Engineer: The target is a thioesterase from Streptosporangium carneum: MSDTRRHVFLRAVRFADVDSQGHVNNVRFFDYLEDARLEMFHLDLHREGETPFSGLVVARHEIDYRRPLTFRADPVRVESWVTEIKPVKFTLGYEIRDDETTFVRARSVLVAYNVERATPRRLEQHELDYLGRFLIAA

The starting binder is an antibody Fv: VH: EVKLQESGPGLVAPSQSLSITCTVSGFSLTSYGVNWVRQPPGKGLEWLGMIYRNGKTYYNSALKSRLSISKDNSKSQVFLKMNSLQTDDTARYYCARDLGRSTYKDTDYWGQGTSVTVSS VL: DIELTQSPASLAVSLGQRATISCRASKSDLFYWPLLLFWYQQKPGQPPKLLIYLRRNRASGVPDRFWGSGSGTDFTLNIHPVEEEDAATYYCQHEYKGRKTFGAGTKLEIK

Predicted complex (target, then binder):
């Protein structure tokens, strides 16, 4: 049984992701992380009829390339969770993996913005409640 | 088997109202949202609006004042109502099931559409 | 509202070659609200069907010769190698704040 506090995004490995050395190019992994965030904070909430997060900006990425990922027919999992919540920002942890191998570990700091004013804003209660579903204390 | 089928009036006089029913089977309206999309003859697709699984609705902002979308979960029906029709509302009207909660190995499903002609 | 501009309006491609279709979004404030971008195929006389969701991910049953790329406001759909059954009109579509908009479409012909 997987950790129910992790969001799981199944991501196909595309031939276009692979470089001349036969591995997914390191920069392409940020696309995997971005796609996972788009599903977690926007599409999943839209499909529920809930308010998606508004005005999220990535302030920092940290990424460890643990094992090369080669082209394959089976998808990888992008597993995401929340490690820390502050008044105007939060931190995500990620793993890109299958059942046997962790290919990438990563972290991102996301800052909430007021879109109209282009300034940092406090996270709203419904956003805090949603983040809490995925919170794994470090 | 997932199916959607539109049923509408075919011909509508200008300034009148349009009502179309989308009857679905093979899935639950409590699990998936449904979109309404139209396509005028020889032209592209225009999104009209949708109803999410929780009943919340969103509309094309240019058409919002004329549109109403509702559903009856127990009858597996989604309803589109559009007021004040004009000849440029002539189109094929589709309902379409949105993606589910897990997107991997999922796809959308569309009805065949129903043709609506607005003629004076 | 966000407008989508597709280019070209039509193209003709030989069997086995690559087709590239572009979609550009009009809004510059997408930095704060990410654009959810989708691609659809509509064959003559048929309803549309989903090809690509969330910019780059293939829907169920879509062959791997279809692939999406791009970010920000500029996106592409690629088809390689092009096959006879690919003759269709292709639409990009975005979702923004719960609302959706289609591009005008790009017609692909096999020459």
């Amino acid at each position: 049984m997987s950790d129910t506090r992790r969001h799981v995004f199944l991501r196909a490995v595309r031939f276009a992701d692979v470089d001349s050395q036969g591995h997914v190019n390191n920069v392409r992994f940020f696309d995997y992380l971005e796609d996972a965030r788009l599903e977690m904070f926007h599409l999943d909430l839209h499909r529920e009829g809930e308010t998606p997060f508004s005005g999220l900006v990535v302030a920092r990425h940290e990424i460890d390339y643990r094992r090369p990922l080669t082209f394959r027919a089976d998808p990888v999992r992008v597993e995401s969770w929340v490690t820390e919540i502050k008044p105007v920002k939060f931190t995500l942890g990620y793993e890109i993996r299958d059942d046997e191998t962790t290919f990438v570990r990563a972290r991102s700091v996301l800052v909430a913005y007021n879109v109209e004013r282009a300034t940092p804003r406090r996270l709203e209660q419904h956003e805090l409640d949603y983040l809490g579903r995925f919170l794994i204390a470090a | 088997e997932v199916k959607l089928q539109e049923s509408g009036p075919g011909l509508v006089a200008p300034s009148q109202s349009l009502s179309i029913t989308c009857t679905v089977s093979g899935f639950s309206l409590t699990s998936y949202g449904v979109n309404w999309v139209r396509q005028p003859p020889g032209k592209g697709l225009e999104w009209l609006g949708m109803i999410y699984r929780n009943g919340k609705t969103y509309y094309n902002s240019a058409l919002k004042s004329r549109l109403s979308i509702s559903k009856d979960n127990s009858k597996s029906q989604v309803f589109l109502k559009m007021n004040s029709l004009q000849t440029d509302d002539t189109a094929r009207y589709y309902c379409a099931r949105d993606l589910g909660r897990s997107t991997y190995k999922d796809t959308d499903y569309w009805g065949q559409g129903t043709s609506v002609t607005v003629s004076s | 509202d966000i407008e989508l501009t597709q280019s070209p309006a039509s193209l003709a491609v030989s069997l086995g070659q690559r087709a590239t279709i572009s979609c550009r979004a009009s809004k510059s404030d997408l930095f704060y609200w990410p654009l959810l971008l989708f691609w659809y195929q509509q064959k003559p006389g048929q309803p549309p069907k989903l090809l690509i969701y969330l910019r780059r991910n293939r829907a169920s049953g879509v062959p791997d010769r279809f692939w999406g790329s791009g970010s920000g406001t500029d996106f592409t759909l690629n088809i390689h190698p092009v096959e006879e059954e690919d003759a269709a009109t292709y639409y990009c579509q975005h979702e923004y704040k719960g609302r959706k908009t289609f591009g005008a479409g790009t017609k692909l012909e096999i020459k």

How does it sit?

Analyst: All structures and binding outcomes here are computed predictions, not measurements. Numbering runs sequentially along each chain.

VL R55 and R56 form salt bridges with an acidic target patch of D31, E34 and D35. VL P34, L36 and L54 cover the helical surface around target L38, H42 and L43, while VL Y32 and W33 lie along target P52 to V57. VH gathers mainly around target R47 and E48.

Engineer: Consider two VL swaps, F to L at position 38 and L to N at position 54. Do they raise, lower, or preserve binding?

Analyst: They lower predicted binding sharply, so the parent stays. In the parent, VL F38 grazes target L43, and VL L54 rests against target E39 and L43. The mutant has no reliable pose to compare. Polar asparagine may suit that partly hydrophobic surface poorly, but the swaps can't be separated.

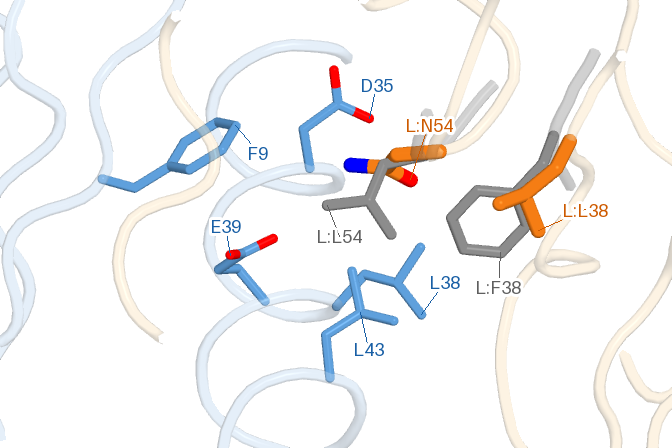
VL L to N at position 54 and F to L at position 38, old side chains gray and new orange, with target F9, D35, L38, E39 and L43 in blue. Each close-up shows one of several predicted models, with close polar atoms joined by dashes; the text goes by what most predictions agree on, which may be fewer bonds.

Engineer: Would I regret ordering VL W to E at position 33 with G to L at position 98?

Analyst: No, predicted binding improves, and this becomes the parent. VL W33 lies against target P52, F53 and S54, whereas glutamate hydrogen-bonds to S54 and touches V115. VL G98 hardly reaches target H46, whereas leucine packs against H46, G49 and P52. Either the polar contact or the added packing could account for the gain.

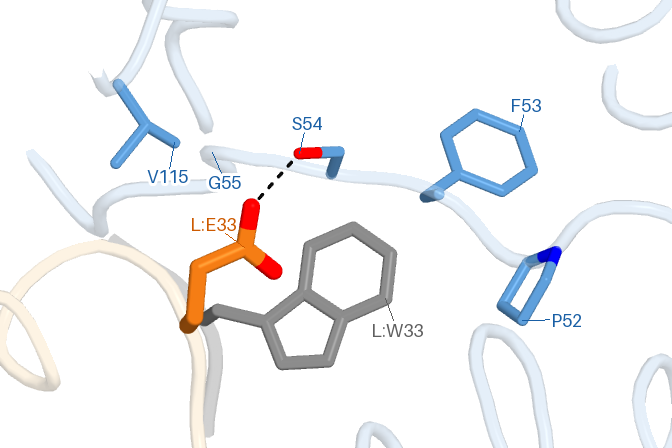
VL W to E at position 33, with target P52, F53, S54, G55 and V115.

Engineer: Rank VL E to I at position 95 against the parent: which binds more strongly?

Analyst: The mutant is predicted stronger and is carried forward. A hydrogen bond to target H46 gives way to packing against it, suggesting that this histidine prefers a nonpolar neighbour here.

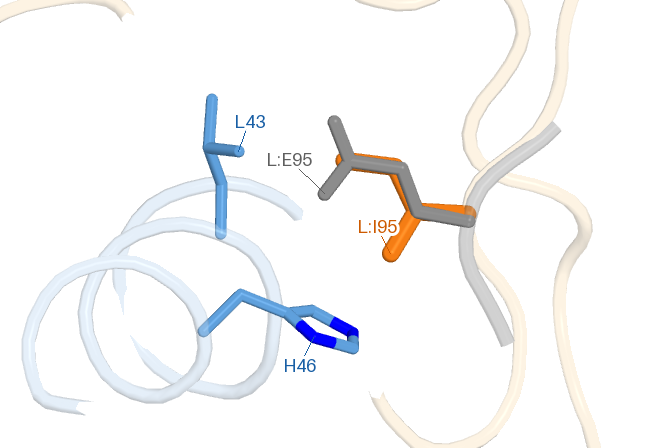
VL E to I at position 95, with target L43 and H46.

Engineer: Describe how VH R to Y at position 53 binds compared with the parent.

Analyst: More weakly, as modelled, so it is dropped. Both side chains lie against target E48, but only arginine makes a salt bridge. That loss may contribute, as may the ring's bulk; the contacts don't settle it.

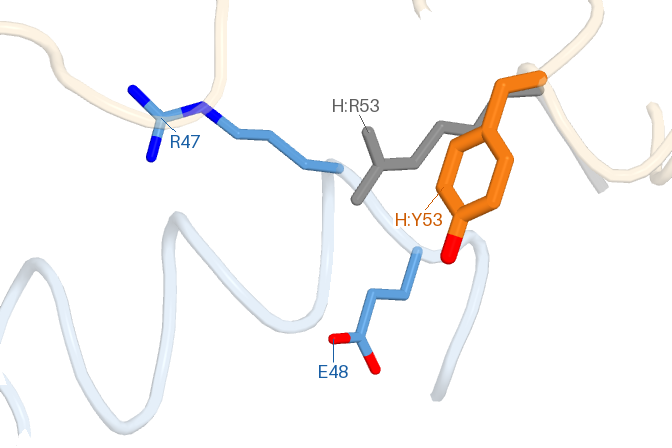
VH R to Y at position 53, with target R47 and E48.

Engineer: Is binding preserved, improved, or reduced following VL K to R at position 97?

Analyst: Predicted binding is about preserved, and the parent stays. Either residue only brushes target H46, so exchanging one positive side chain for another probably changes little.

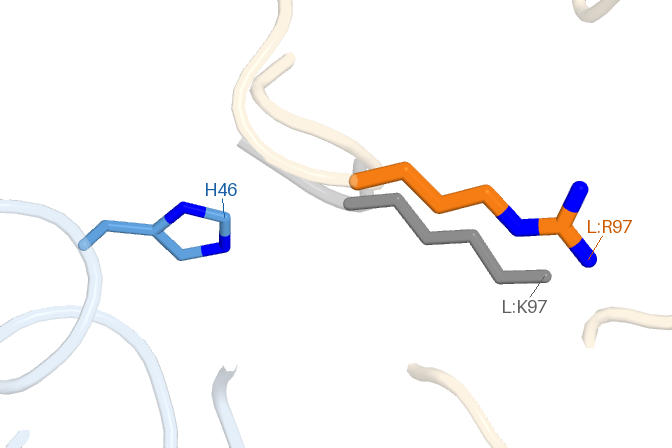
VL K to R at position 97, with target H46.

Engineer: Indicate what three VL swaps do to binding: Y to F at position 32, R to M at position 55, and N to D at position 57.

Analyst: They lower computed binding greatly and aren't kept. VL F32 retains tyrosine's packing and its backbone hydrogen bond to target G55. VL M55 loses the salt bridge to target E34 and most contact with L38. VL D57, replacing a loosely engaged asparagine, pairs with target R14 but puts negative charge near D35. A poorer match to the acidic patch is plausible, though no swap is isolated.

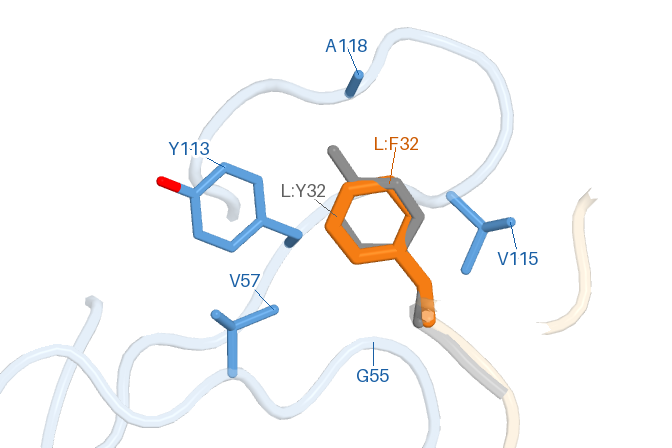
VL Y to F at position 32, with target G55, V57, Y113, V115 and A118.

Engineer: Consider VH R to P at position 53, plus VL F to E at position 31 and Y to L at position 32. Does binding rise, fall, or hold?

Analyst: It is predicted to rise, making this the parent. VH P53 touches target E48 without the salt bridge, so that bridge is dispensable here. VL E31 gives up packing against target V57. VL L32 keeps target V115 and the backbone bond to G55, but releases V57, Y113 and A118. Those losses don't explain a gain. Elsewhere, VL Y53 now meets target F9, E39 and L43, so the binder may settle better overall.

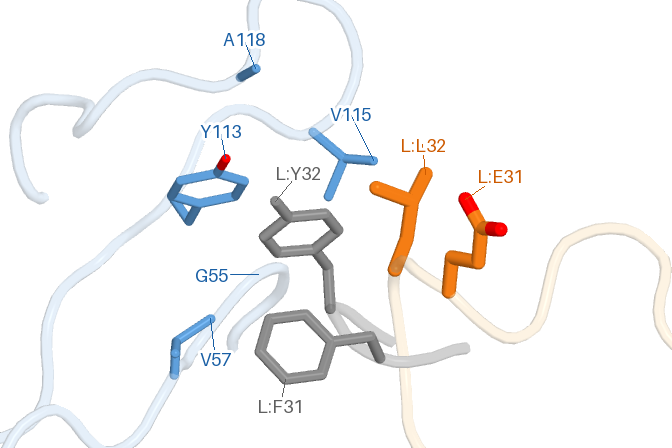
VL Y to L at position 32 and F to E at position 31, with target G55, V57, Y113, V115 and A118.

Engineer: Would I regret ordering VH D to E at position 98 and T to S at position 103, with VL R to K at position 58?

Analyst: Probably; expected binding gets worse, so the parent stands. VH S103 trades threonine's packing against target V8 for hydrogen bonds to E39 and R47. VH E98 loses a faint contact with target R47, VL K58 leaves target A12, and VH S102 loses its bond to the target L10 backbone. The new bonds apparently don't cover the combined losses.

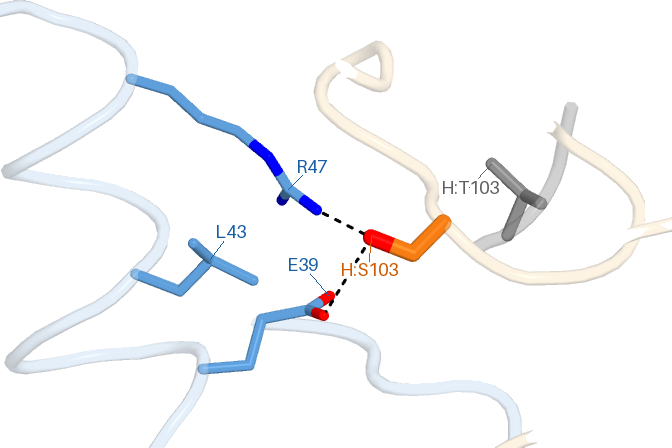
VH T to S at position 103, with the old binder overlaid on the new pose beside target E39, L43 and R47.

Engineer: Rank this against the parent: VH T to F at position 103, with VL F to L at position 38 and L to I at position 54.

Analyst: The parent is predicted to bind far more strongly and stays. VH F103 meets target L43 instead of V8, while VL positions 38 and 53 both lose L43. VL I54 keeps leucine's partners. The new ring may disturb VL packing around target L43, but any of the three swaps could contribute.

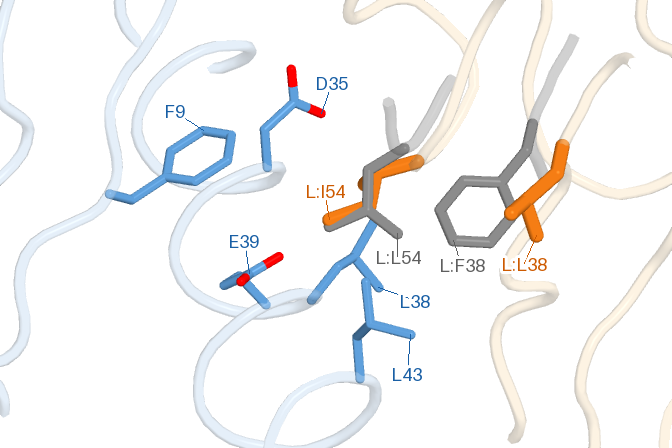
VL L to I at position 54 and F to L at position 38, with target F9, D35, L38, E39 and L43.

Engineer: Describe binding with VL F to T at position 38 and I to L at position 95.

Analyst: It is modelled to bind much like the parent, which remains. VL T38 loses target L43, while VL L95 packs against target H46 as isoleucine does. The ring at VL position 38 therefore seems inessential, at least in this pairing.

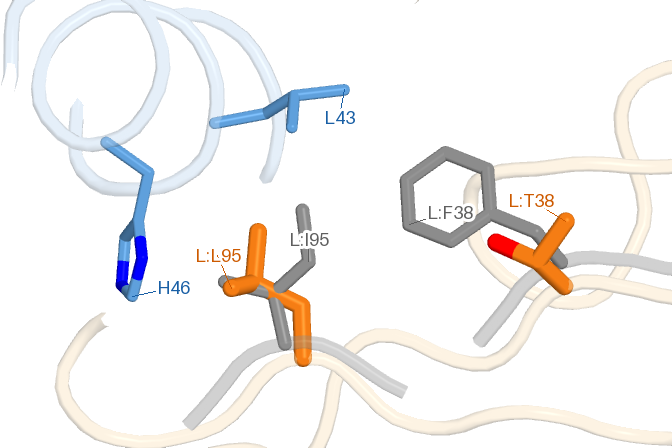
VL I to L at position 95 and F to T at position 38, with target L43 and H46.

Engineer: Is binding preserved, improved, or reduced following VL I to N at position 95?

Analyst: Reduced, in the prediction, so isoleucine stays. Asparagine still touches target H46, although VH S102 loses contacts with target F9 and the L10 backbone. With glutamate also trailing isoleucine, VL position 95 appears to favor hydrophobic side chains.

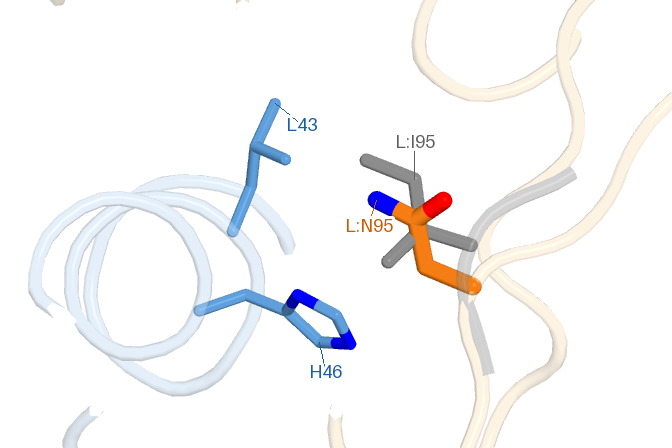
VL I to N at position 95, with target L43 and H46.

Engineer: Indicate whether VH N to H at position 54 raises, lowers, or preserves binding.

Analyst: It roughly preserves predicted binding, leaving the parent in place. Asparagine hydrogen-bonds to the target backbone at E48 and G49. Histidine keeps the first bond and leans against G49, apparently an even trade.

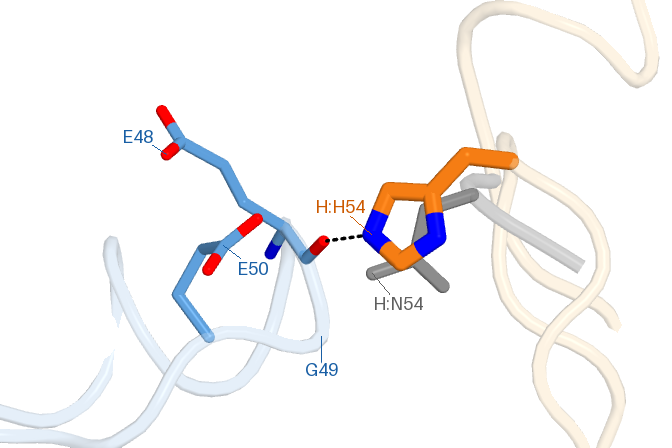
VH N to H at position 54, with target E48, G49 and E50.

Engineer: Consider VH D to N at position 98 with VL L to I at position 98. What happens to binding?

Analyst: Computed binding falls steeply, and neither swap is kept. VH N98 loses a glancing contact with target R47. VL I98 still touches target H46, but loses the backbone hydrogen bond to it and the packing against G49. Branching nearer the backbone may fit badly, or removing negative charge near target R47 may matter.

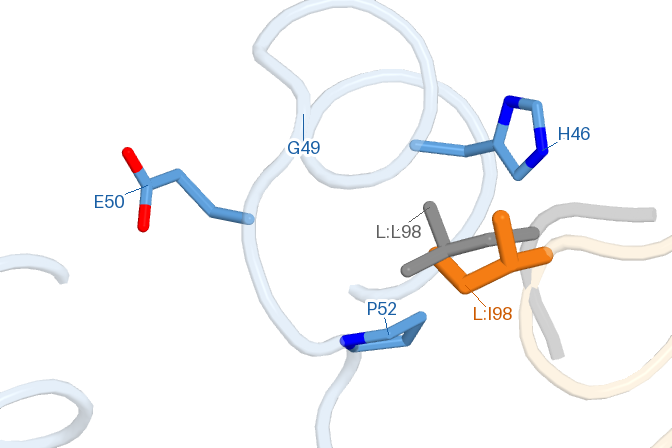
VL L to I at position 98, with target H46, G49, E50 and P52.

Engineer: Would I regret ordering VL L to K at position 54 with R to Y at position 55?

Analyst: Probably; predicted binding gets much worse, so the parent holds. VL K54 keeps target L38 and L43, adding a salt bridge to E39 and a hydrogen bond to the D35 backbone. VL Y55 reduces the salt bridge with target E34 to a hydrogen bond and loses L38. Partly burying lysine, or giving up arginine, may cost more than the new bonds return.

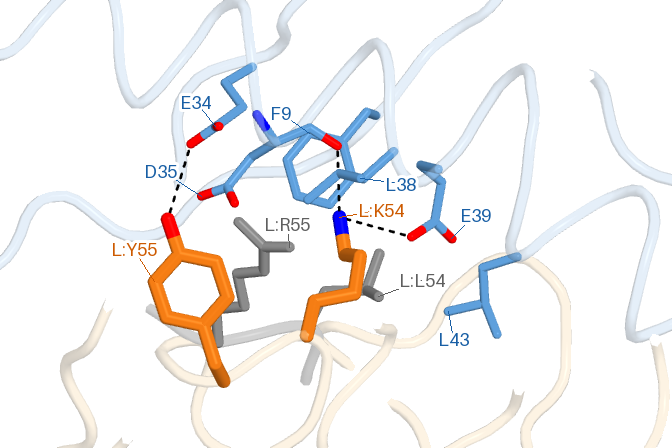
VL L to K at position 54 and R to Y at position 55, with target F9, E34, D35, L38, E39 and L43.

Engineer: Which design is best overall?

Analyst: The current parent, carrying VH P53 and VL E31, L32, E33, I95 and L98, is predicted to bind far better than the start, with a confidently modelled interface: VH: EVKLQESGPGLVAPSQSLSITCTVSGFSLTSYGVNWVRQPPGKGLEWLGMIYPNGKTYYNSALKSRLSISKDNSKSQVFLKMNSLQTDDTARYYCARDLGRSTYKDTDYWGQGTSVTVSS VL: DIELTQSPASLAVSLGQRATISCRASKSDLELEPLLLFWYQQKPGQPPKLLIYLRRNRASGVPDRFWGSGSGTDFTLNIHPVEEEDAATYYCQHIYKLRKTFGAGTKLEIK

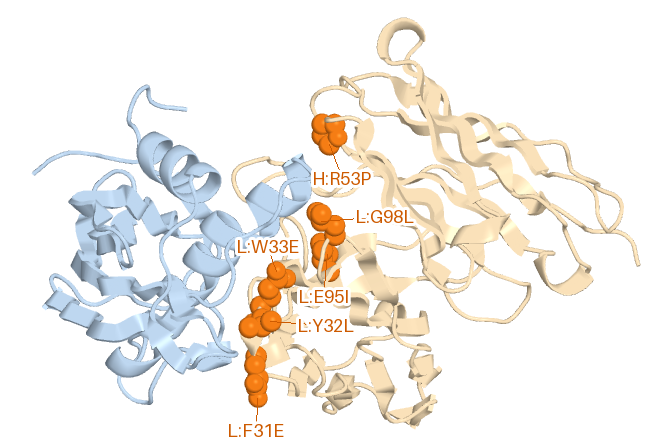
The final complex, target pale blue and binder pale orange, with side chains that differ from the start as orange spheres.

Engineer: What does this target want from a binder?

Analyst: The predictions favor nonpolar packing around target H46, with isoleucine or perhaps leucine at VL position 95, the best-isolated preference. VL L98 adds to that packing, though its evidence comes from combined swaps, as does that for VH P53 and VL E31, L32 and E33.

They also favor keeping VL R55 and R56 against the acidic patch, and VL L36, Y53 and L54 around target L43. Hydrogen bonds involving backbone atoms link VL L32 to target G55, VH N54 to target E48, and VH S102 to target L10.

Avoid polar residues at VL position 95, tyrosine at VH position 53, and combinations replacing VL L54, VL R55 or VH D98, although none of those three is changed alone. Even conservative swaps deserve caution there, and extra hydrogen bonds or salt bridges don't guarantee stronger predicted binding.